Student: This site looks awkward. Arginines and aspartates sit side by side around an exposed proline and isoleucine, so a binder has to satisfy charges of both signs and still cover greasy surface. What are we working with?

Tutor: The target is dynein light chain roadblock, and the binder is an antibody Fv with a heavy and a light chain. Residue numbers simply count along each chain.

Target: MVDVDETIKRIQSQKGVLGVLIMDVCGRPIRSTFDDESTAQYADRLHELCEKSRNVVKDLDQTNDLSFLRMRTKNNEIIIAPDRDYLIAVVSNKST

Starting design: VH: EVQLVESGGGLVQPGGSLRLSCAASGFTLSNYYMHWVRQAPGKGLEWVASILAGLSTKYYADSVKGRFTISADTSKNTAYLQMNSLRAEDTAVYYCARELLIDDGTPTYALGYWGQGTLVTVSS VL: DIQMTQSPSSLSASVGDRVTITCRASQSVSDHFAWYQQKPGKAPKLLIYSASNLQSGVPSRFSGSRSGTDFTLTISSLQPEDFATYYCQQRRGRILTFGQGTKVEIK

In silico complex, binder last:
Amino acid sequence: MVDVDETIKRIQSQKGVLGVLIMDVCGRPIRSTFDDESTAQYADRLHELCEKSRNVVKDLDQTNDLSFLRMRTKNNEIIIAPDRDYLIAVVSNKST
Amino acid sequence: EVQLVESGGGLVQPGGSLRLSCAASGFTLSNYYMHWVRQAPGKGLEWVASILAGLSTKYYADSVKGRFTISADTSKNTAYLQMNSLRAEDTAVYYCARELLIDDGTPTYALGYWGQGTLVTVSS
Amino acid sequence: DIQMTQSPSSLSASVGDRVTITCRASQSVSDHFAWYQQKPGKAPKLLIYSASNLQSGVPSRFSGSRSGTDFTLTISSLQPEDFATYYCQQRRGRILTFGQGTKVEIK
């Protein structure tokens, strides 16, 4: 398994990245570049969103599965991606 | 060598408070989920609370929510359990434990390392 | 809430016996499941994690398995140091729950 500390540093160093949160498959935070309150809120909300999104994909096509979720908001982008035993959330500036 | 040493147990009246400490050595406490597990005399194990000190992420059993607070001081490599509004049913040996991680951080939800425990007695 | 039923609550066995202890979860659960040994006056000791993986330093006579919601701890040939109480433990959401324990006594 890839070193989560090196993974979070590598992702955080990429252009436009505002923060990174790594959770386990059950939504417990493992590593975060956000403050404590934001980490707790993001972990709860983004894990719930990811689970609901997986359910929608499976309901529409049982042979399919969610590979990642990308949200573009008024202020930023949020990418949520499963990575084996982890769920990685990245908040970044908007791309063009 | 991983070591966990609990302290702060003792005799307290109902409604009273105690703070338990779990001094960790041989690892950086902020990198692991730490847990408190208690065992009433002659009874089984009951999970109480968990913390990831690096993120101040906390979880509690329903039986202790609102009364107990788990915390950590990463500069002292020590976890704490603040127990308020104590009741007779809180009488137990309290253990701290570190969650086992495999393959550089894969969570197991299993408690790989345990302290010796500290006795809390709540009695009039 | 997921409840675990650990059985038996106690058993008597002789050195050399094969011992089997079972935990049944009330709902389908992940492999986040562990077994612990506890001797009187001592802290619990992790034996098996992730349902079937042997913790470092634990003798190979201990093994764990899963069939659906049934999890089993087996001691293939009981030794004198194995007389103890055994607990199963699972993950429920983001928290942990323990079985009630199984006391293994000398016959």
């Amino acid at each position: 398994m890839v070193d989560v500390d090196e993974t979070i540093k590598r992702i955080q160093s990429q252009k436009g990245v505002l923060g990174v949160l790594i959770m386990d498959v059950c939504g417990r935070p493992i590593r975060s570049t956000f403050d404590d309150e934001s980490t707790a809120q993001y972990a709860d909300r983004l894990h719930e969103l990811c689970e609901k999104s997986r359910n929608v994909v499976k309901d529409l096509d049982q042979t399919n599965d969610l590979s990642f979720l990308r949200m573009r908001t008024k202020n930023n982008e949020i990418i949520i991606a499963p990575d084996r035993d982890y769920l990685i959330a990245v908040v970044s500036n908007k791309s063009t | 060598e991983v070591q966990l040493v609990e302290s702060g147990g003792g005799l307290v009246q109902p409604g009273g408070s105690l703070r338990l400490s779990c001094a960790a050595s041989g690892f950086t406490l902020s990198n692991y989920y730490m847990h408190w597990v208690r065992q009433a005399p002659g009874k089984g194990l009951e999970w109480v609370a968990s913390i990831l000190a690096g993120l101040s992420t906390k979880y509690y059993a329903d039986s202790v929510k609102g009364r107990f607070t788990i915390s950590a001081d990463t500069s002292k490599n020590t976890a704490y359990l603040q127990m308020n509004s104590l009741r007779a049913e809180d009488t137990a040996v309290y253990y701290c434990a570190r969650e086992l991680l495999i393959d550089d951080g894969t969570p197991t939800y299993a408690l790989g390392y345990w302290g010796q425990g500290t006795l809390v007695t709540v009695s009039s | 809430d997921i409840q675990m039923t650990q059985s038996p609550s106690s058993l008597s066995a002789s050195v050399g016996d094969r011992v089997t202890i079972t935990c049944r979860a009330s709902q389908s659960v992940s492999d986040h499941f562990a077994w612990y040994q506890q001797k009187p006056g001592k802290a619990p000791k992790l034996l098996i994690y992730s349902a079937s993986n042997l913790q470092s330093g634990v003798p190979s006579r201990f093994s764990g398995s899963r069939s659906g919601t049934d999890f089993t701890l087996t001691i293939s040939s009981l030794q004198p140091e194995d007389f103890a109480t055994y607990y199963c433990q699972q993950r429920r959401g983001r928290i942990l729950t323990f079985g009630q324990g199984t006391k293994v006594e000398i016959k």

The structures here are modelled and the effects on binding are plausible forecasts; none of it has been measured. In the starting model, heavy Y33, T57 and Y59 cover the target's R28–P29 stretch, heavy L52 and L55 cover I30 and its neighbours, heavy E99 pairs with R28, and light R94 pairs with D44.

Student: Start with heavy D103→S/Y109→N, both in CDR-H3. Which way does binding move?

Tutor: Downward: binding is predicted to deteriorate, so the reference stays. Y109 packs on the target's D24, C26 and R28 and hydrogen-bonds to D24 and R28; D103 only grazes M1. The mutant's own contacts can't be modelled reliably. Asparagine is polar but much smaller and has no ring, which may cost packing, though the two mutations aren't separated.

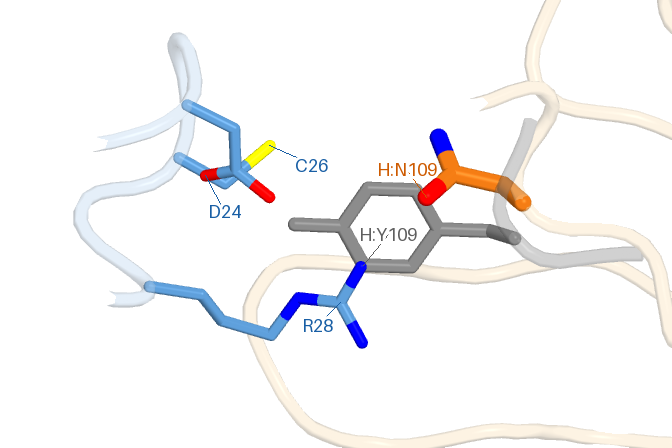
Heavy Y109→N laid onto the earlier design's pose, near target D24, C26 and R28; old side chain gray, new one orange, target residues blue. Throughout, dashed lines are the polar contacts of just the one model drawn; the discussion ignores those that don't recur across predictions.

Student: Would heavy Y33→H/T57→P help or hurt the interaction?

Tutor: Hurt, and by a large margin in the prediction; the reference is unchanged. Y33, in CDR-H1, packs on the target's R28 and hydrogen-bonds to the backbone of P29. T57, in CDR-H2, packs on P29 too. No trustworthy pose shows what replaces these contacts. Histidine's smaller ring may cover R28 less well, but either mutation could be to blame.

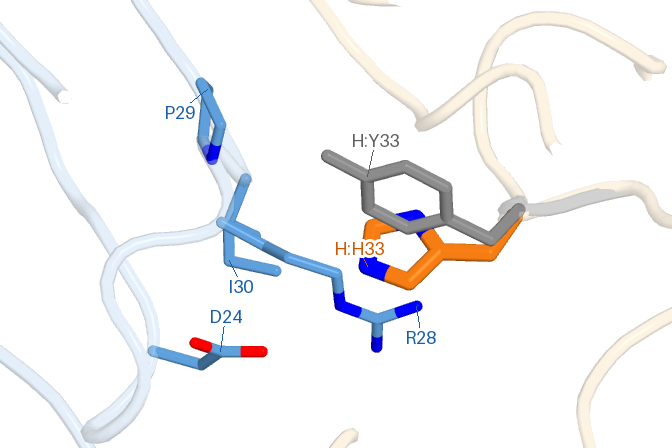
Heavy Y33→H laid onto the earlier design's pose, with target D24, R28, P29 and I30.

Student: Then take heavy T57→M alone. How would you characterise its effect?

Tutor: Unfavourable: binding is expected to suffer badly, and the reference holds. Threonine is a compact side chain resting on the target's P29. Methionine is longer and greasier, and the likely problem is room for it, although its contacts remain uncertain. This mutation is tested by itself, so the loss belongs to it.

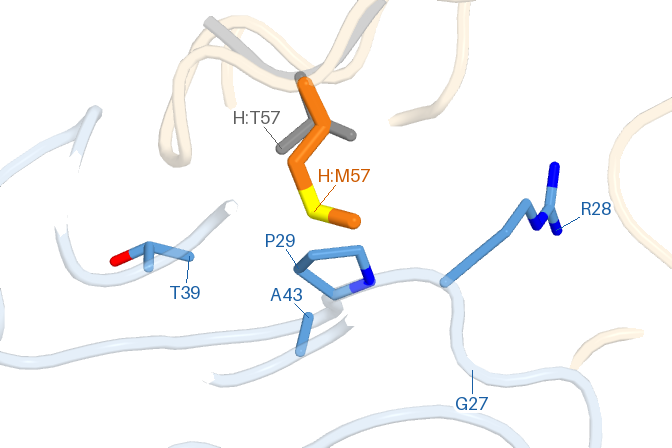
Heavy T57→M laid onto the earlier design's pose, with target G27, R28, P29, T39 and A43.

Student: If heavy L55→K were the only difference from the reference, would binding remain the same?

Tutor: No, it would decrease, according to the prediction, so L55 stays. This CDR-H2 leucine packs on the target's P29, R31 and S32. Lysine swaps a greasy side chain for a positive charge beside R31, which is also positive, so repulsion is a reasonable inference. The model doesn't settle where the lysine goes.

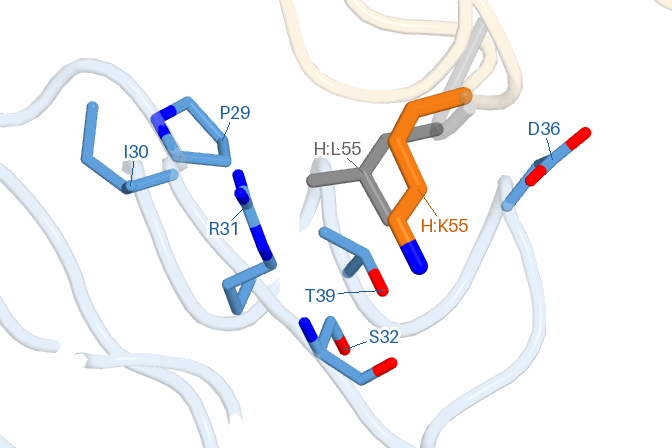
Heavy L55→K laid onto the earlier design's pose, with target P29, I30, R31, S32, D36 and T39.

Student: Back to CDR-H3: is heavy Y109→I likely to strengthen binding?

Tutor: No, probably neutral; the computed binding is about the same and the reference is kept. I109 has no lasting contact with the target, so the tyrosine's packing and its hydrogen bonds to D24 and R28 go. Light R94 also loses its hold on C26's backbone and its packing on G27. In exchange, heavy L55 reaches I30 and light H32 packs on V25. Those gains may offset the losses.

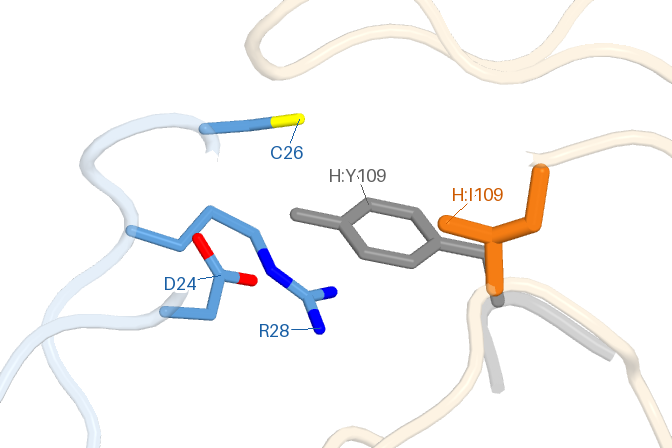
Heavy Y109→I beside target D24, C26 and R28.

Student: Is heavy S56→I/light G93→M likely to be harmful?

Tutor: Yes, likely very harmful in the prediction, and the reference stands. S56, in CDR-H2, hydrogen-bonds to the target's D36; G93, in CDR-L3, sits at the edge of C26. Isoleucine can't hydrogen-bond through its side chain, so D36 may be left unsatisfied. The bulkier M93 could matter as well, and with the new pose unclear the blame can't be divided.

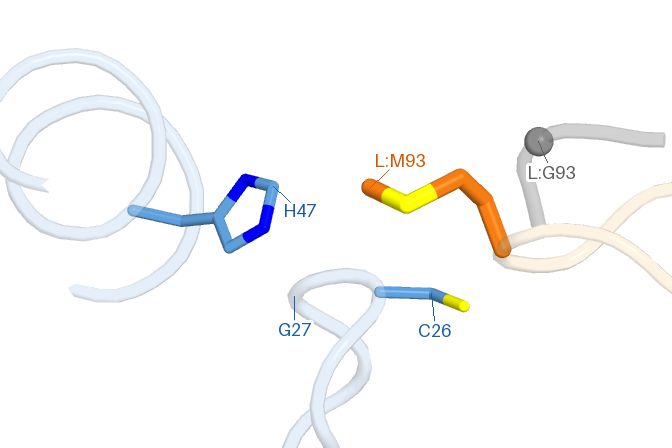
Light G93→M laid onto the earlier design's pose, with target C26, G27 and H47.

Student: What direction does heavy Y109→D/light R94→T take?

Tutor: No directional change is predicted, so neither mutation is carried forward. The antibody settles in a different pose. D109 forms a salt bridge with the target's R28, as opposite charges should, while T94 gives up the old salt bridge with D44 and packs on P29. One charge pairing is gained as another goes, which may be why the result is level.

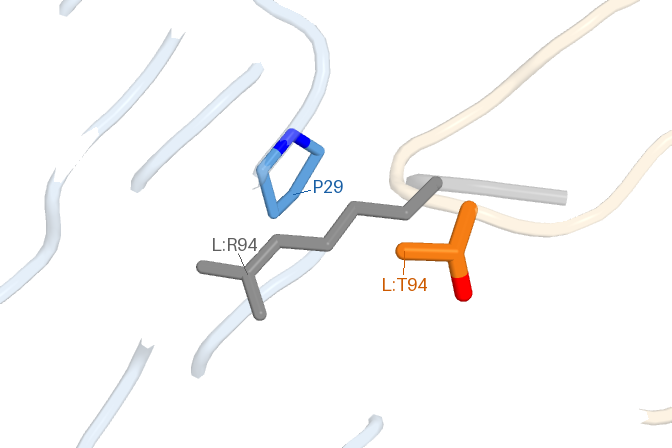
Light R94→T near target P29, with the old binder laid onto the new pose.

Student: Would heavy L55→A/Y59→L help or hurt?

Tutor: Hurt, severely, in the prediction; the reference remains. L55 covers the target's P29, R31 and S32, and Y59, also in CDR-H2, packs on R28. Alanine is too small to cover as much surface, and leucine lacks tyrosine's aromatic ring. Both changes plausibly cost packing, but their shares are unknown and the mutant's pose is unreliable.

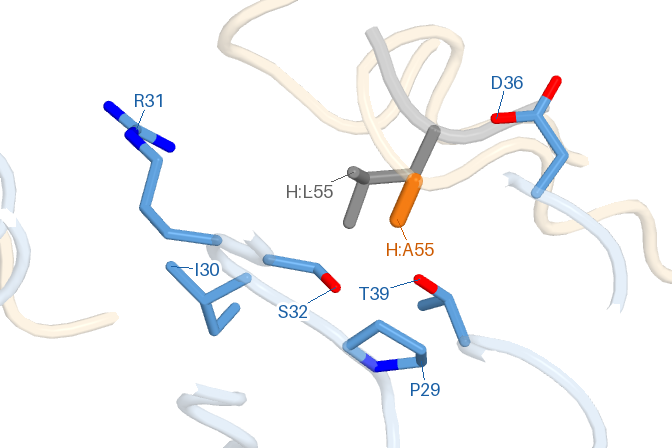
Heavy L55→A laid onto the earlier design's pose, with target P29, I30, R31, S32, D36 and T39.

Student: How would you characterise heavy L52→G/L55→N?

Tutor: Unfavourable: binding is modelled as much poorer, and the reference stays. L52 packs on the target's I30, next to the patch L55 covers. Glycine has no side chain to offer I30, and asparagine is polar where leucine was greasy. Lost hydrophobic cover is the likely reason, though no dependable contacts are available for the pair.

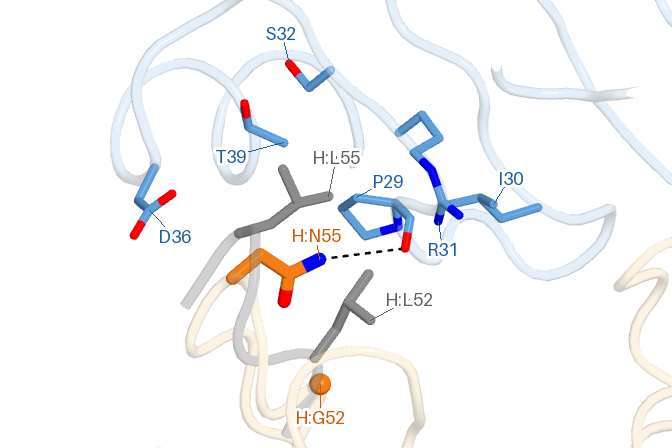
Heavy L52→G and L55→N, with target P29, I30, R31, S32, D36 and T39.

Student: With heavy N31→D/light R94→Q as the only difference, would binding remain the same?

Tutor: No, it would decrease sharply by this prediction, so the reference keeps both residues. N31, in CDR-H1, merely brushes the target's R31. Light R94 does more: a salt bridge with D44, a hydrogen bond to C26's backbone, and packing on G27 and R28. Glutamine is uncharged and can't keep that salt bridge, which may contribute. The effect of D31 can't be separated.

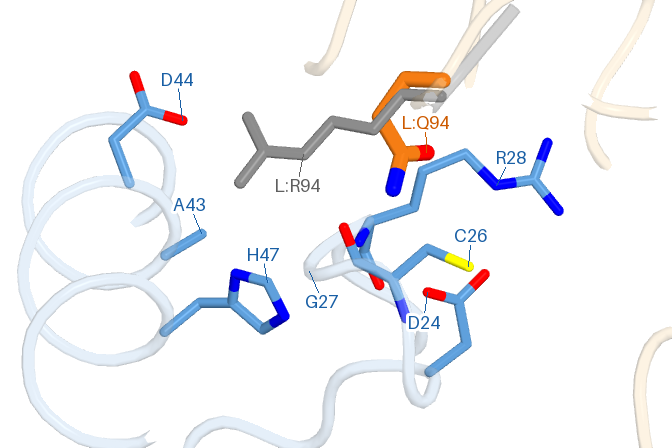
Light R94→Q laid onto the earlier design's pose, with target D24, C26, G27, R28, A43, D44 and H47.

Student: Is light R91→Q, in CDR-L3, likely to strengthen binding?

Tutor: Yes, likely: predicted binding improves, and this mutant becomes the new reference. Q91 still packs on the target's C26, as R91 did. The change removes a positive charge from a region that includes the target's own R28, so less repulsion is a fair guess. Heavy L55 also gains packing on I30, and heavy D104 on M1.

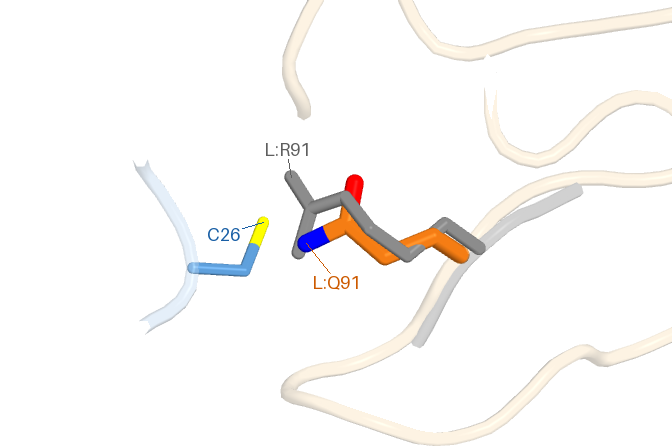
Light R91→Q beside target C26.

Student: On that reference, is heavy T106→R/light G93→S likely to be harmful?

Tutor: No, likely beneficial: binding is predicted to improve, and both mutations are kept. T106, in CDR-H3, packs on the target's D85; R106 makes a salt bridge with it, a natural match of charges. S93 stays at the fringe of C26, as G93 did. Some contacts are lost, including Y109's hydrogen bond to D24, so the new salt bridge is the likeliest gain, not a proven one.

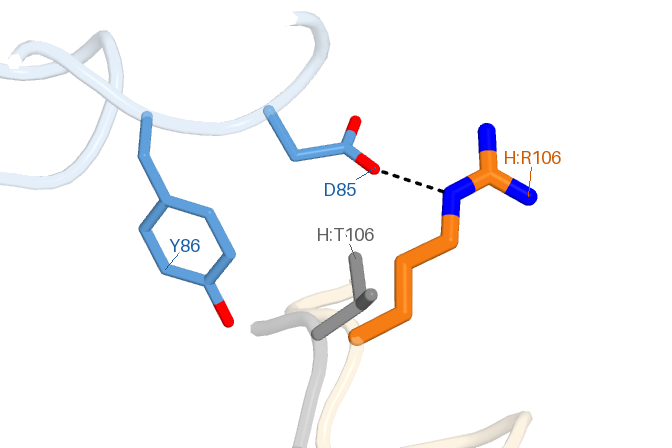
Heavy T106→R with target D85 and Y86.

Student: Which way does heavy S56→N/D104→G go?

Tutor: Upward: binding is expected to improve, and the pair joins the reference. The contacts hardly explain it. N56 stays at the margin of the target's D36, as S56 did in this reference, and G104 lies lightly against M1 and V2 where D104 touched only M1. Neither mutation can claim the gain.

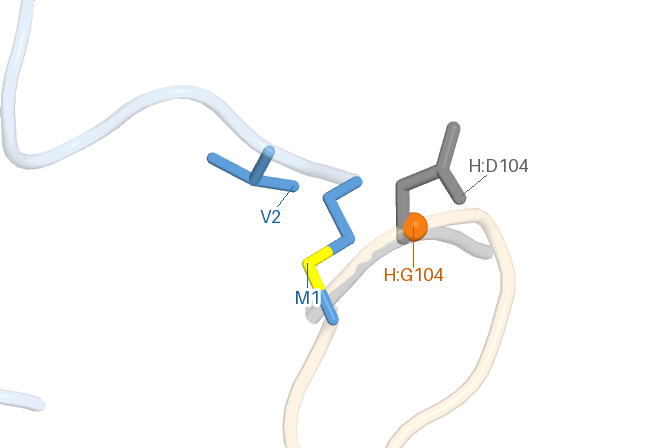
Heavy D104→G near target M1 and V2.

Student: Would heavy Y33→L/N56→S help or hurt?

Tutor: Hurt, by a wide margin in the prediction; Y33 and N56 stay. Y33 now packs on the target's R28 and I30 and hydrogen-bonds to P29's backbone. Leucine is greasy but has neither a ring nor a hydroxyl, so it can't replace that bond. This probably matters, but N56 changes too, and the mutant's contacts are unresolved.

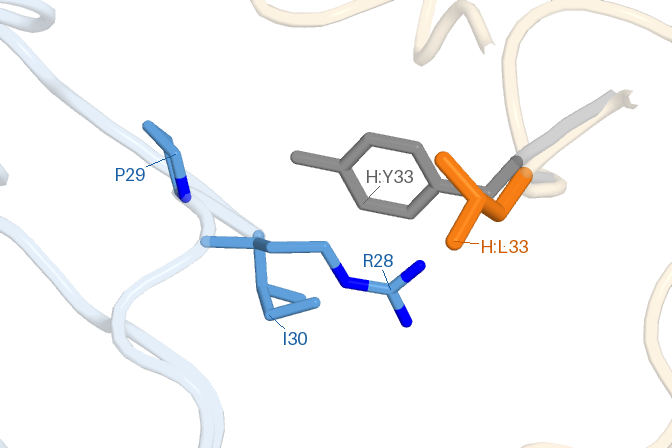
Heavy Y33→L laid onto the earlier design's pose, with target R28, P29 and I30.

Student: And the effect of heavy G104→A/R106→Q?

Tutor: Unfavourable: binding is predicted to suffer, so the reference is unchanged. Q106 still packs on the target's D85 and hydrogen-bonds to it, but without a charge it loses the salt bridge. A104 keeps a slight touch on M1 and drops V2. The missing charge pair is a sensible suspect, though not an isolated one.

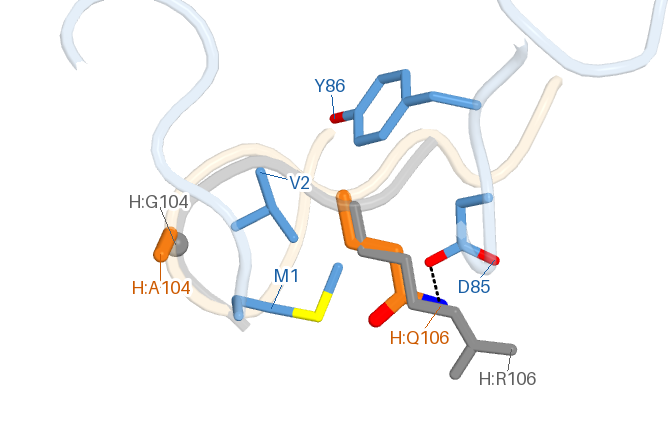
Heavy G104→A and R106→Q, with target M1, V2, D85 and Y86.

Student: If heavy G112→D/light R94→K were the only difference, would binding remain the same?

Tutor: No, it would increase, by prediction, and both mutations carry forward. K94 keeps the positive charge and packs on the target's G27 and R28, yet it loses the salt bridge with D44. D112 has no lasting target contact, like G112 before it. Elsewhere N56 packs on D36 and Y109 regains its hydrogen bond to D24, while G105 loses its backbone bond to Y86. The contacts are mixed and don't identify a cause.

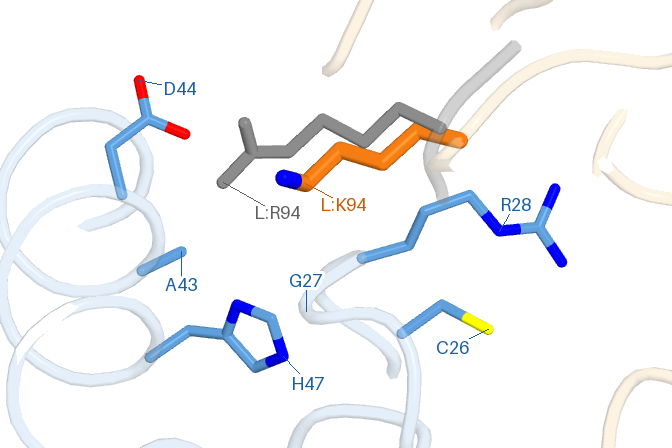
Light R94→K with target C26, G27, R28, A43, D44 and H47.

Student: Is heavy E99→D/Y109→I likely to strengthen binding?

Tutor: No, it probably weakens it greatly, and the reference stays. D99 keeps the salt bridge with the target's R28, but I109 only skims R28 and loses the tyrosine's hydrogen bonds and its packing on D24 and C26. New packing by heavy I102 on V4 and I30 doesn't appear to compensate. Y109→I was neutral alone in the starting design, so the background or the shorter D99 may matter here.

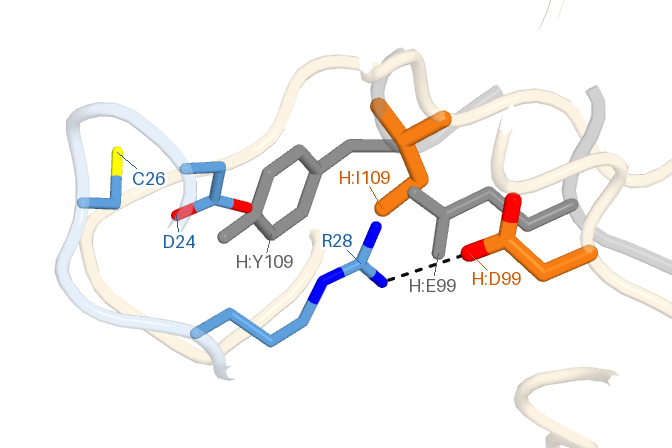
Heavy E99→D and Y109→I, with target D24, C26 and R28.

Student: Which design comes out best overall?

Tutor: The reference that carries heavy S56→N, D104→G, T106→R and G112→D with light R91→Q, G93→S and R94→K. It is predicted to bind far better than the starting design.

Final design: VH: EVQLVESGGGLVQPGGSLRLSCAASGFTLSNYYMHWVRQAPGKGLEWVASILAGLNTKYYADSVKGRFTISADTSKNTAYLQMNSLRAEDTAVYYCARELLIDGGRPTYALDYWGQGTLVTVSS VL: DIQMTQSPSSLSASVGDRVTITCRASQSVSDHFAWYQQKPGKAPKLLIYSASNLQSGVPSRFSGSRSGTDFTLTISSLQPEDFATYYCQQQRSKILTFGQGTKVEIK

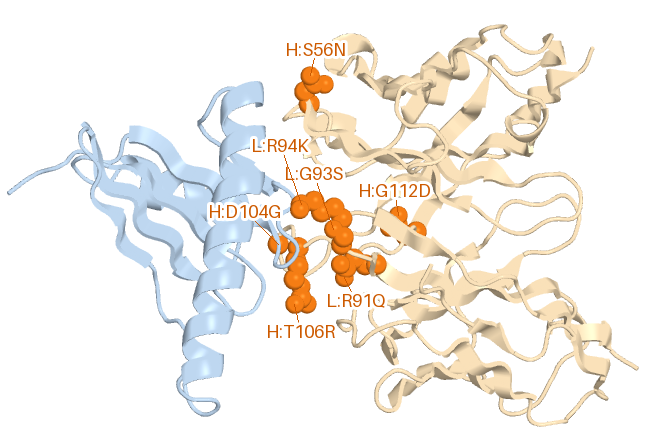
The whole final complex, target pale blue and binder pale orange, with side chains that differ from the start as orange spheres.

Student: So what does this target want from a binder?

Tutor: The predictions favor greasy cover over P29 and I30, with charges matched around it. At heavy 55, keep leucine: lysine alone loses, and alanine and asparagine lose in company. L52 belongs to the same patch, though it is tested only alongside L55. At heavy 57, stay compact, since methionine alone is very costly.

Around R28, aromatic Y33 and Y59 look worth keeping, but every mutant there carries a second mutation. E99 supplies the negative partner. Y109 bonds to both D24 and R28, yet its value depends on context: isoleucine is neutral in the starting design and part of a large loss later.

Facing D85, a positive side chain at heavy 106 is favored, with arginine ahead of threonine and glutamine in paired tests. Near D36, a small polar residue at heavy 56 seems safer than a greasy one. On the light chain, uncharged Q91 is the clearest single gain. At light 94, lysine appears in a gain and glutamine in a heavy loss, but threonine comes out level in another pose, so positive charge there is a preference, not a rule.

What to avoid is a positive charge beside R31, bulk over P29, and trading leucines for small or polar side chains at the I30 patch.